# Mutations in a minibinder against a Polynucleobacter nucleotidyltransferase family protein

The target was a nucleotidyltransferase family protein from Polynucleobacter.

Target sequence: MTSLRKPSNLRLAIVLLAAGEGSRMGSVPKALLQKDGKTLLERFCTTVKGLHPVEFVVITGFHATPIEQELNRLAKLMDLSITIMHNQNASTGQASSVRLALESLKNEFDVVAMCLSDQPQIGEDELIALLNQFVDREPNQDVVMPIVSGQRGNPVLFSRKAVEEMLQIPGMVCRSFTDKNPNRVKIFNSDNDAYVLDVDTDADIQRLGITRD

Starting minibinder sequence: MSEVIRKIRDLIRRFPRSARYLVFGIRPGGNYTSLAAYPANSEEQLDAVLERVRSLDYDYKIIVRLR

The two are predicted to dock like this:
Amino acid sequence: MTSLRKPSNLRLAIVLLAAGEGSRMGSVPKALLQKDGKTLLERFCTTVKGLHPVEFVVITGFHATPIEQELNRLAKLMDLSITIMHNQNASTGQASSVRLALESLKNEFDVVAMCLSDQPQIGEDELIALLNQFVDREPNQDVVMPIVSGQRGNPVLFSRKAVEEMLQIPGMVCRSFTDKNPNRVKIFNSDNDAYVLDVDTDADIQRLGITRD
Amino acid sequence: MSEVIRKIRDLIRRFPRSARYLVFGIRPGGNYTSLAAYPANSEEQLDAVLERVRSLDYDYKIIVRLR
């Protein structure tokens, strides 16, 4: 599996959820961990630049100040338009960040990729594979979810229709919508562990060649 | 810059009125503009937002009362 082509007529929005505390590593901004001299955030923004999304939204929260400083640096470095939405309620859980993200989108997209800031191996190829699955979906499907060895992965893709429906239901978020609508979910069975690999502990840092600085 | 102004207008129009305020921080650049937005649901949250926005040294700051 090498060079897949991005679907040319699909307007892509990208959301990056970066509001977490990183509590299992002593309250660390996971997005600012480094691999090969670059923050995970820089590596993700490089992927975003290559995909040419119509909108890129980053949700910040617990570590907002240093993450927003890095985002501002990267926007300048890469000539990349970034919308930052700060979630003061991030401590209540990821659902509040997901809801804020949905509320921030301009509705000028066909599909949104809901991405996590602690998945260091998600790059352009991984997102293109998901986008091709979205193009190939059945007419009744509005969600593409990767599964690796029975484990649900990320990013998960949502159609504009799904996002509009979630916004009409108070408090509805991506996980609940997906769980309540299994017949609308296209499962992408993959052997690529990138979709389920996250950085959550100091052991993960050592294993993946990632540094705090 | 015109793209970020459109985004701000869209957010002001569309954002849920459960939020009382939207505070924006703006950093213009060459062909890009960084936009940060901070919803606040109360005066206490607004005070926290304003302190954070001040610490981040944005070029422009806008406070909008939504309700």

Each complex of target and binder was modelled, and each binding outcome is a prediction rather than a measurement.

1. The first variant combined F15A, Y32G and L56A, and was predicted to bind far more weakly than the starting design, which served as the reference. In that design, the binder's loop residues Phe15 and Tyr32 lay against the target, the former on Leu100 and the latter on Ala75, Lys76 and Asp79. Leu56, in the binder's second helix, touched target Thr65. The variant could not be placed reliably on the target. Stripping away so much packing surface was a plausible cause, although no single mutation could be blamed.

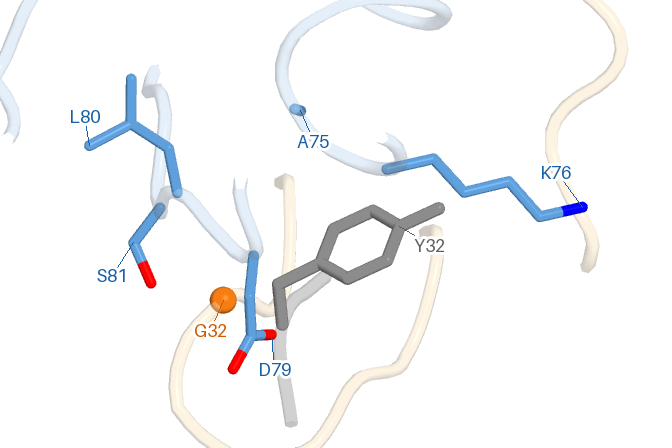
Binder mutation Y32G, with the old side chain in gray, the new residue in orange, and target Ala75, Lys76, Asp79, Leu80 and Ser81 in blue. The close-ups each come from a single predicted structure, whose polar contacts are dashed; the discussion ignores those that don't recur across predictions.

2. With Y38H alone, predicted affinity was much lower. Tyr38, on the binder's second strand, had formed a hydrogen bond to target Glu68 and rested against both Glu68 and His86. No dependable binding arrangement emerged for the variant. Histidine is also aromatic and able to form hydrogen bonds, but it is shorter, which suggested that the reach of tyrosine mattered here.

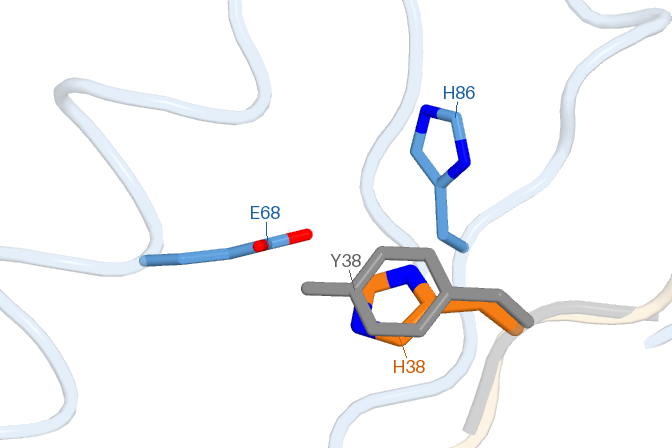
Binder mutation Y38H, with the variant laid onto the reference pose, beside target Glu68 and His86.

3. S34V, also on the second strand, was expected to reduce affinity sharply. Binder Ser34 had been hydrogen-bonded to target Asn72, and the valine variant had no well-defined position on the target. Valine has no hydroxyl group, so the starting design may have depended on this polar link.

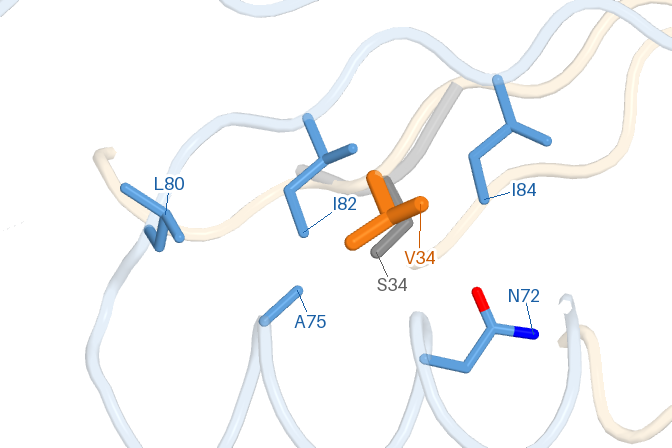
Binder mutation S34V among target Asn72, Ala75, Leu80, Ile82 and Ile84.

4. When Y32H, Q45E and L56K were made together, the modelled interaction became far weaker. The mutations replaced the binder's loop tyrosine beside target Asp79, a second-helix glutamine that had hydrogen-bonded to target Gln88 and Asn89, and the leucine next to target Thr65. The new complex was too uncertain for its contacts to be read. Charged groups are costly to remove from water, which may have counted against the glutamate and lysine, but the effects of the three mutations could not be separated.

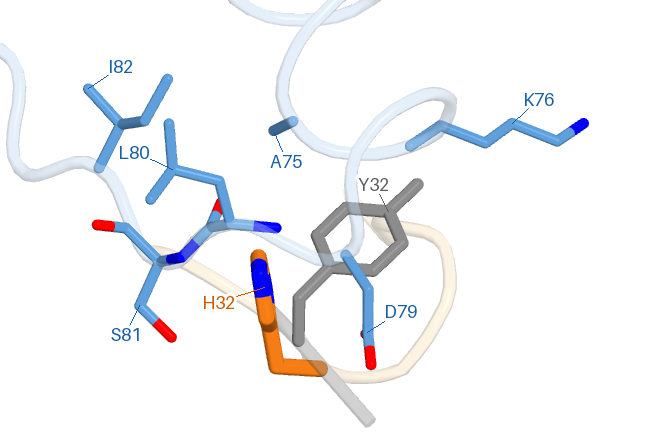
Binder mutation Y32H, with the variant superimposed on the reference pose, near target Ala75, Lys76, Asp79, Leu80, Ser81 and Ile82.

5. The variant carrying F15K and R27N was predicted to bind more weakly. Binder Phe15 had supplied a nonpolar contact with target Leu100, while Arg27, on the binder's first strand, had reached target Asn72. The model did not settle where the variant would sit. A charged lysine may have been a poor partner for leucine, or asparagine too short to stand in for arginine.

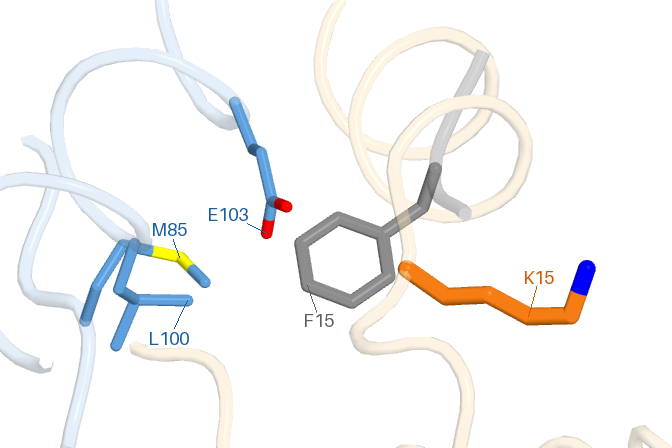
Binder mutation F15K with target Met85, Leu100 and Glu103.

6. F24Y lowered predicted affinity greatly. Phe24, on the binder's first strand, had made no persistent contact with the target, yet adding a hydroxyl to its ring left no trustworthy model of the complex. The contacts did not explain this result.

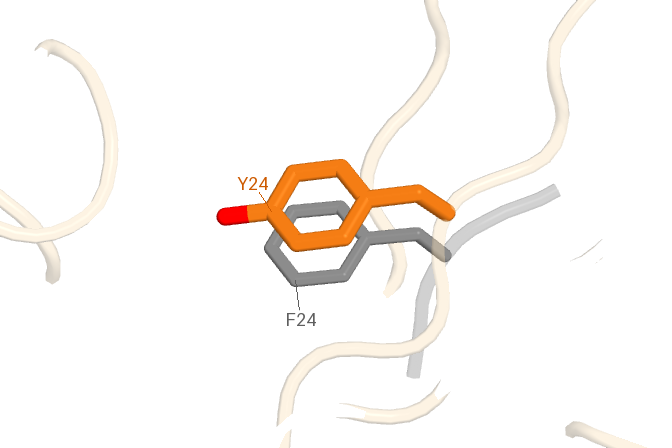
Binder mutation F24Y, with no target residue close enough to be drawn.

7. Pairing K7Q with R52V weakened the modelled interaction. Lys7, in the binder's first helix, had formed a salt bridge with target Glu55, hydrogen-bonded to the backbone of Ser104, and lain against Thr83 and Lys106. In the second helix, binder Arg52 had touched target Ala64 and hydrogen-bonded to Thr65. The variant's placement was uncertain. Each mutation exchanged a long, positive side chain for a shorter, neutral one, so lost charge or lost reach could have been responsible.

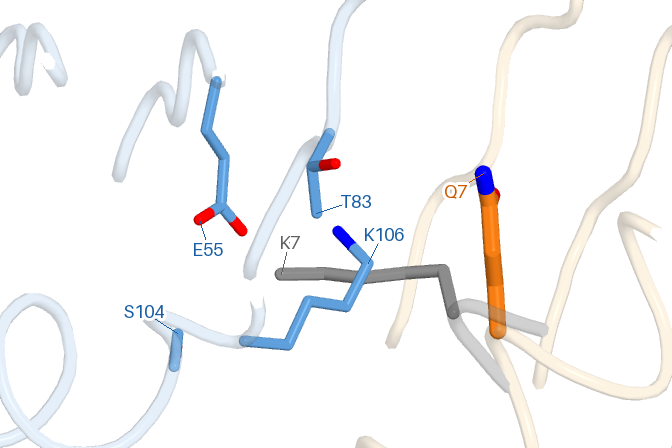
Binder mutation K7Q with target Glu55, Thr83, Ser104 and Lys106.

8. Together, A37L and A48T were expected to reduce affinity, and the starting design remained the reference. On the binder's second strand, Leu37 kept alanine's backbone hydrogen bonds with target Ile84 and His86 and its contact with Met85, but the extra bulk found no new partner. In the second helix, binder Ala48 had only grazed target Gln88, and threonine made no lasting contact. These small differences gave no clear explanation for the decline.

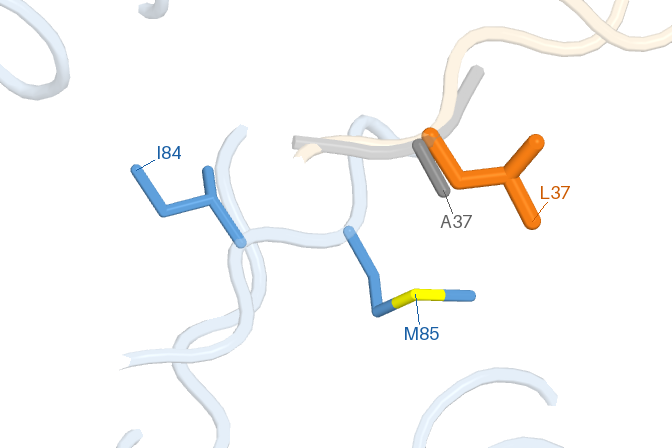
Binder mutation A37L beside target Ile84 and Met85.

9. The variant with S18R, Y32H and A40V was predicted to bind far more tightly and became the reference. In a binder loop, Ser18 had lacked a regular partner, whereas Arg18 formed a salt bridge with target Glu103. Binder His32 gave up tyrosine's packing against target Ala75 and Lys76 and lay along Asp79, Leu80 and Ser81. It kept its backbone hydrogen bond to Asp79 and added hydrogen bonds to Ser81 and to the Asp79 backbone. On the second strand, binder Val40 lost alanine's glancing contact with target Gln88. Elsewhere, binder Asp10 came to rest against target Lys106, and binder Gln45 stopped packing against Gln88. The new charge pair and hydrogen bonds were plausible sources of the gain, although none of the mutations was isolated. Y32H had also been part of variant 4, so histidine here did not by itself ensure an improvement.

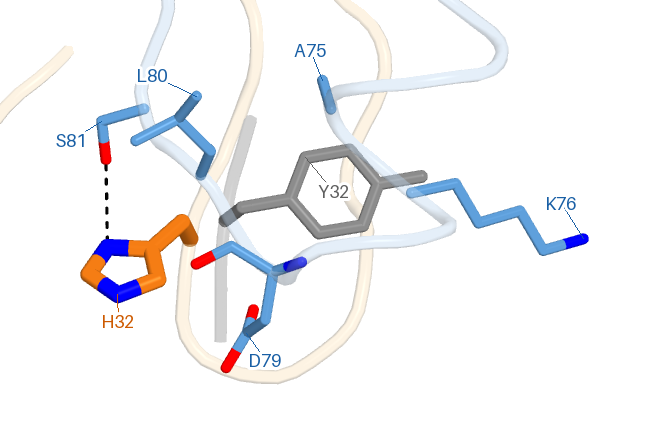
Binder mutation Y32H with target Ala75, Lys76, Asp79, Leu80 and Ser81.

10. Adding P16V and A37I to this reference gave lower predicted affinity. The binder's loop residue Pro16 had rested on target Glu103, a contact that valine did not maintain. Binder Ile37, like leucine before it, merely preserved the backbone pairing and the contact with target Met85. Binder Arg14 and Ser34 gained hydrogen bonds to the target backbone, but Asn31 and His32 each lost one to target Asp79. Binder Asp10 also left target Lys106, and binder Glu3 approached the like-charged target Glu108. Removing proline may have loosened the loop, though a cost from the larger residue at position 37 was also possible.

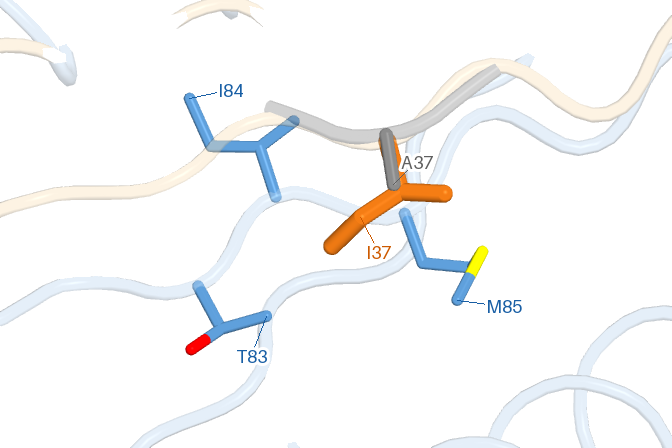
Binder mutation A37I beside target Thr83, Ile84 and Met85.

11. A36I made the modelled interaction much weaker. Ala36, in the binder's second strand, had sat against target Ile84, and isoleucine touched Glu68 as well. Binder Leu11 and Phe15 gained contact with target Met85, and binder Tyr58 formed a hydrogen bond to target Asn72, so the decline came despite added contacts. Because position 36 lay between residues whose backbones paired with the target strand, a bulky, branched side chain may have strained that close fit.

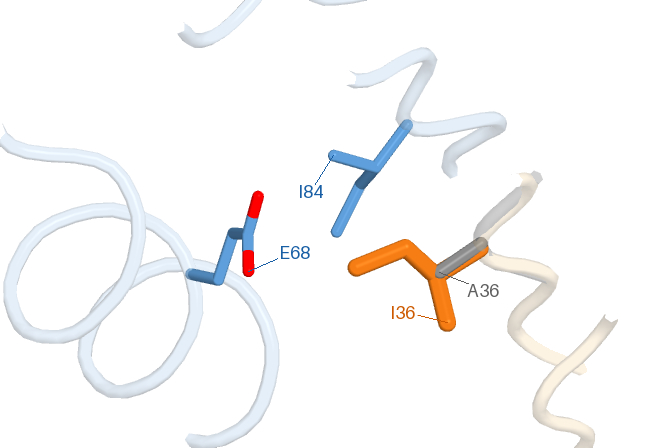
Binder mutation A36I with target Glu68 and Ile84.

12. Predicted affinity for the variant with P16Y and A36N was far lower than for the reference. Binder Tyr16 did not keep proline's contact with target Glu103, while Asn36 still touched target Ile84. Binder Lys7 lost its salt bridge with target Glu55 and its contacts with Ser104 and Lys106. Instead, it and binder Glu3 hydrogen-bonded to target Ser81, and binder Leu11 met target Met85. This pattern suggested a displaced first helix, and a polar amide was probably also a poor match for Ile84. Either mutation could have contributed.

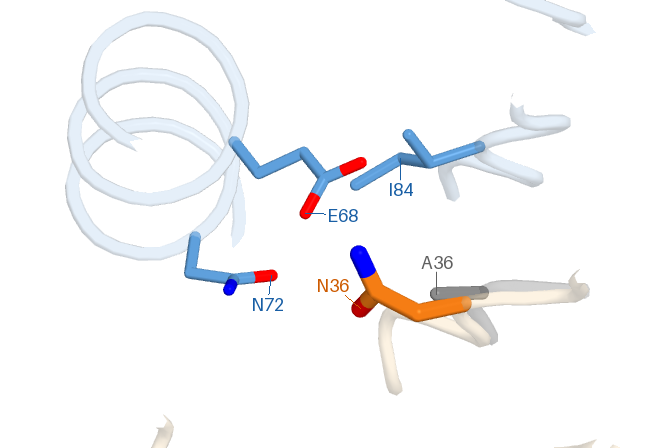
Binder mutation A36N with target Glu68, Asn72 and Ile84.

13. S34V, now made in the background of variant 9, was expected to enhance affinity and was carried into the reference. Here binder Ser34 had only brushed target Asn72, Ala75 and Ile82, whereas valine packed against Ile84. Binder His32 gained packing against target Ala75 and a hydrogen bond to its backbone, and traded its bond to the Asp79 backbone for one to the side chain. Binder Ala36 ceased to pack against target Ile84, as did binder Tyr38 against target Glu68. The contrast with variant 3 probably reflected what the serine was doing beforehand. Once it no longer hydrogen-bonded to Asn72, little was sacrificed by replacing it with a nonpolar residue well suited to strands.

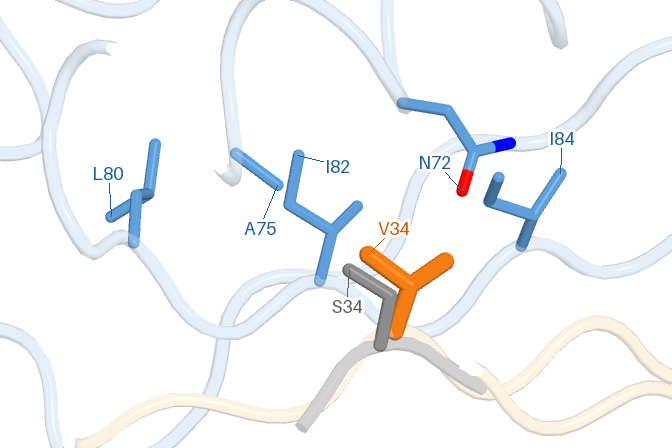
Binder mutation S34V with target Asn72, Ala75, Leu80, Ile82 and Ile84.

14. With the adjacent loop mutations G30P and N31G, the modelled interaction grew stronger, and this variant became the reference. Binder Pro30, like the glycine it replaced, made only marginal contact with target Asp79. Binder Gly31 retained the backbone hydrogen bond to Asp79 but lost the one from the asparagine side chain. The contacts therefore did not account for the gain. Proline restricts the backbone and glycine permits unusual angles, so the pair may have stabilized the turn leading into binder His32.

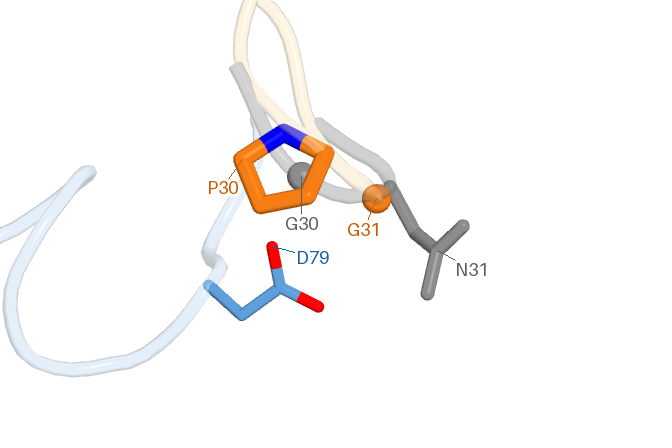
Binder mutations N31G and G30P beside target Asp79.

15. The D10E variant was predicted to bind more weakly, and the mutation was not kept. Asp10, in the binder's first helix, had lain against target Lys106, but glutamate held no consistent contact with the target. Binder Glu3 also came close to target Glu108, a potentially repulsive pairing. Since the charge at position 10 was unchanged, the longer side chain seemed to fit less well.

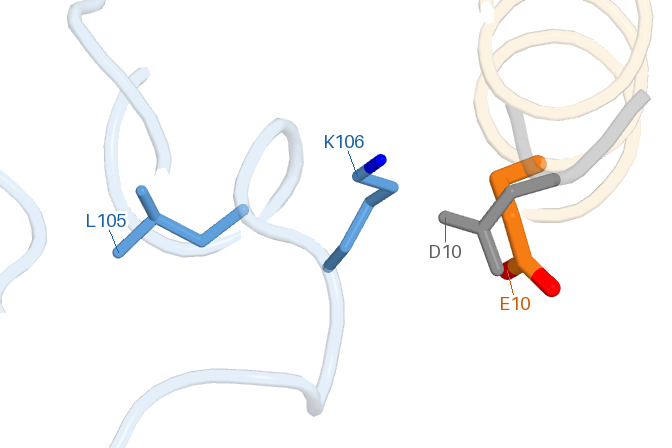
Binder mutation D10E with target Leu105 and Lys106.

The best design overall was variant 14, which carried S18R, G30P, N31G, Y32H, S34V and A40V. It was predicted to bind far more tightly than the starting design, and its interface was modelled with confidence.

Final minibinder sequence: MSEVIRKIRDLIRRFPRRARYLVFGIRPGPGHTVLAAYPVNSEEQLDAVLERVRSLDYDYKIIVRLR

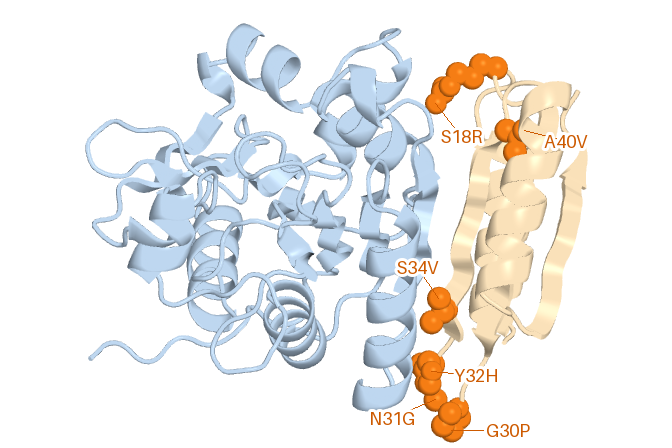
The whole final complex, with the target in pale blue, the binder in pale orange, and side chains that differ from the start as orange spheres.

Against this target, the predictions favored a binder strand running alongside the target's own, with the backbones of binder Thr33, Leu35 and Ala37 bonded to target Ile82, Ile84 and His86. Along that strand they preferred small alanines at positions 36 and 37, and a tyrosine at 38 long enough to hydrogen-bond to target Glu68. Valine at 34, against target Ile84, was favored only in the background where serine had already lost its hydrogen bond. In the preceding loop, the preferred combination was Pro30, Gly31 and His32, offering polar contacts to target Asp79.

On one flank, the favored design matched positive side chains to target acids, Lys7 to Glu55 and Arg18 to Glu103. It also set the short binder Asp10 against target Lys106, aromatic Phe15 against target Leu100, and Pro16 against target Glu103. On the other flank, binder Arg27, Arg52, Leu56 and Tyr58 met the target helix from Thr65 to Asn72. Most of these flanking residues were never tested alone, so their individual importance remained uncertain. The predictions argued against added bulk at binder position 36 and possibly 37, histidine at 38, glutamate at 10, tyrosine at 24, and combinations that removed Lys7, Phe15 or Pro16.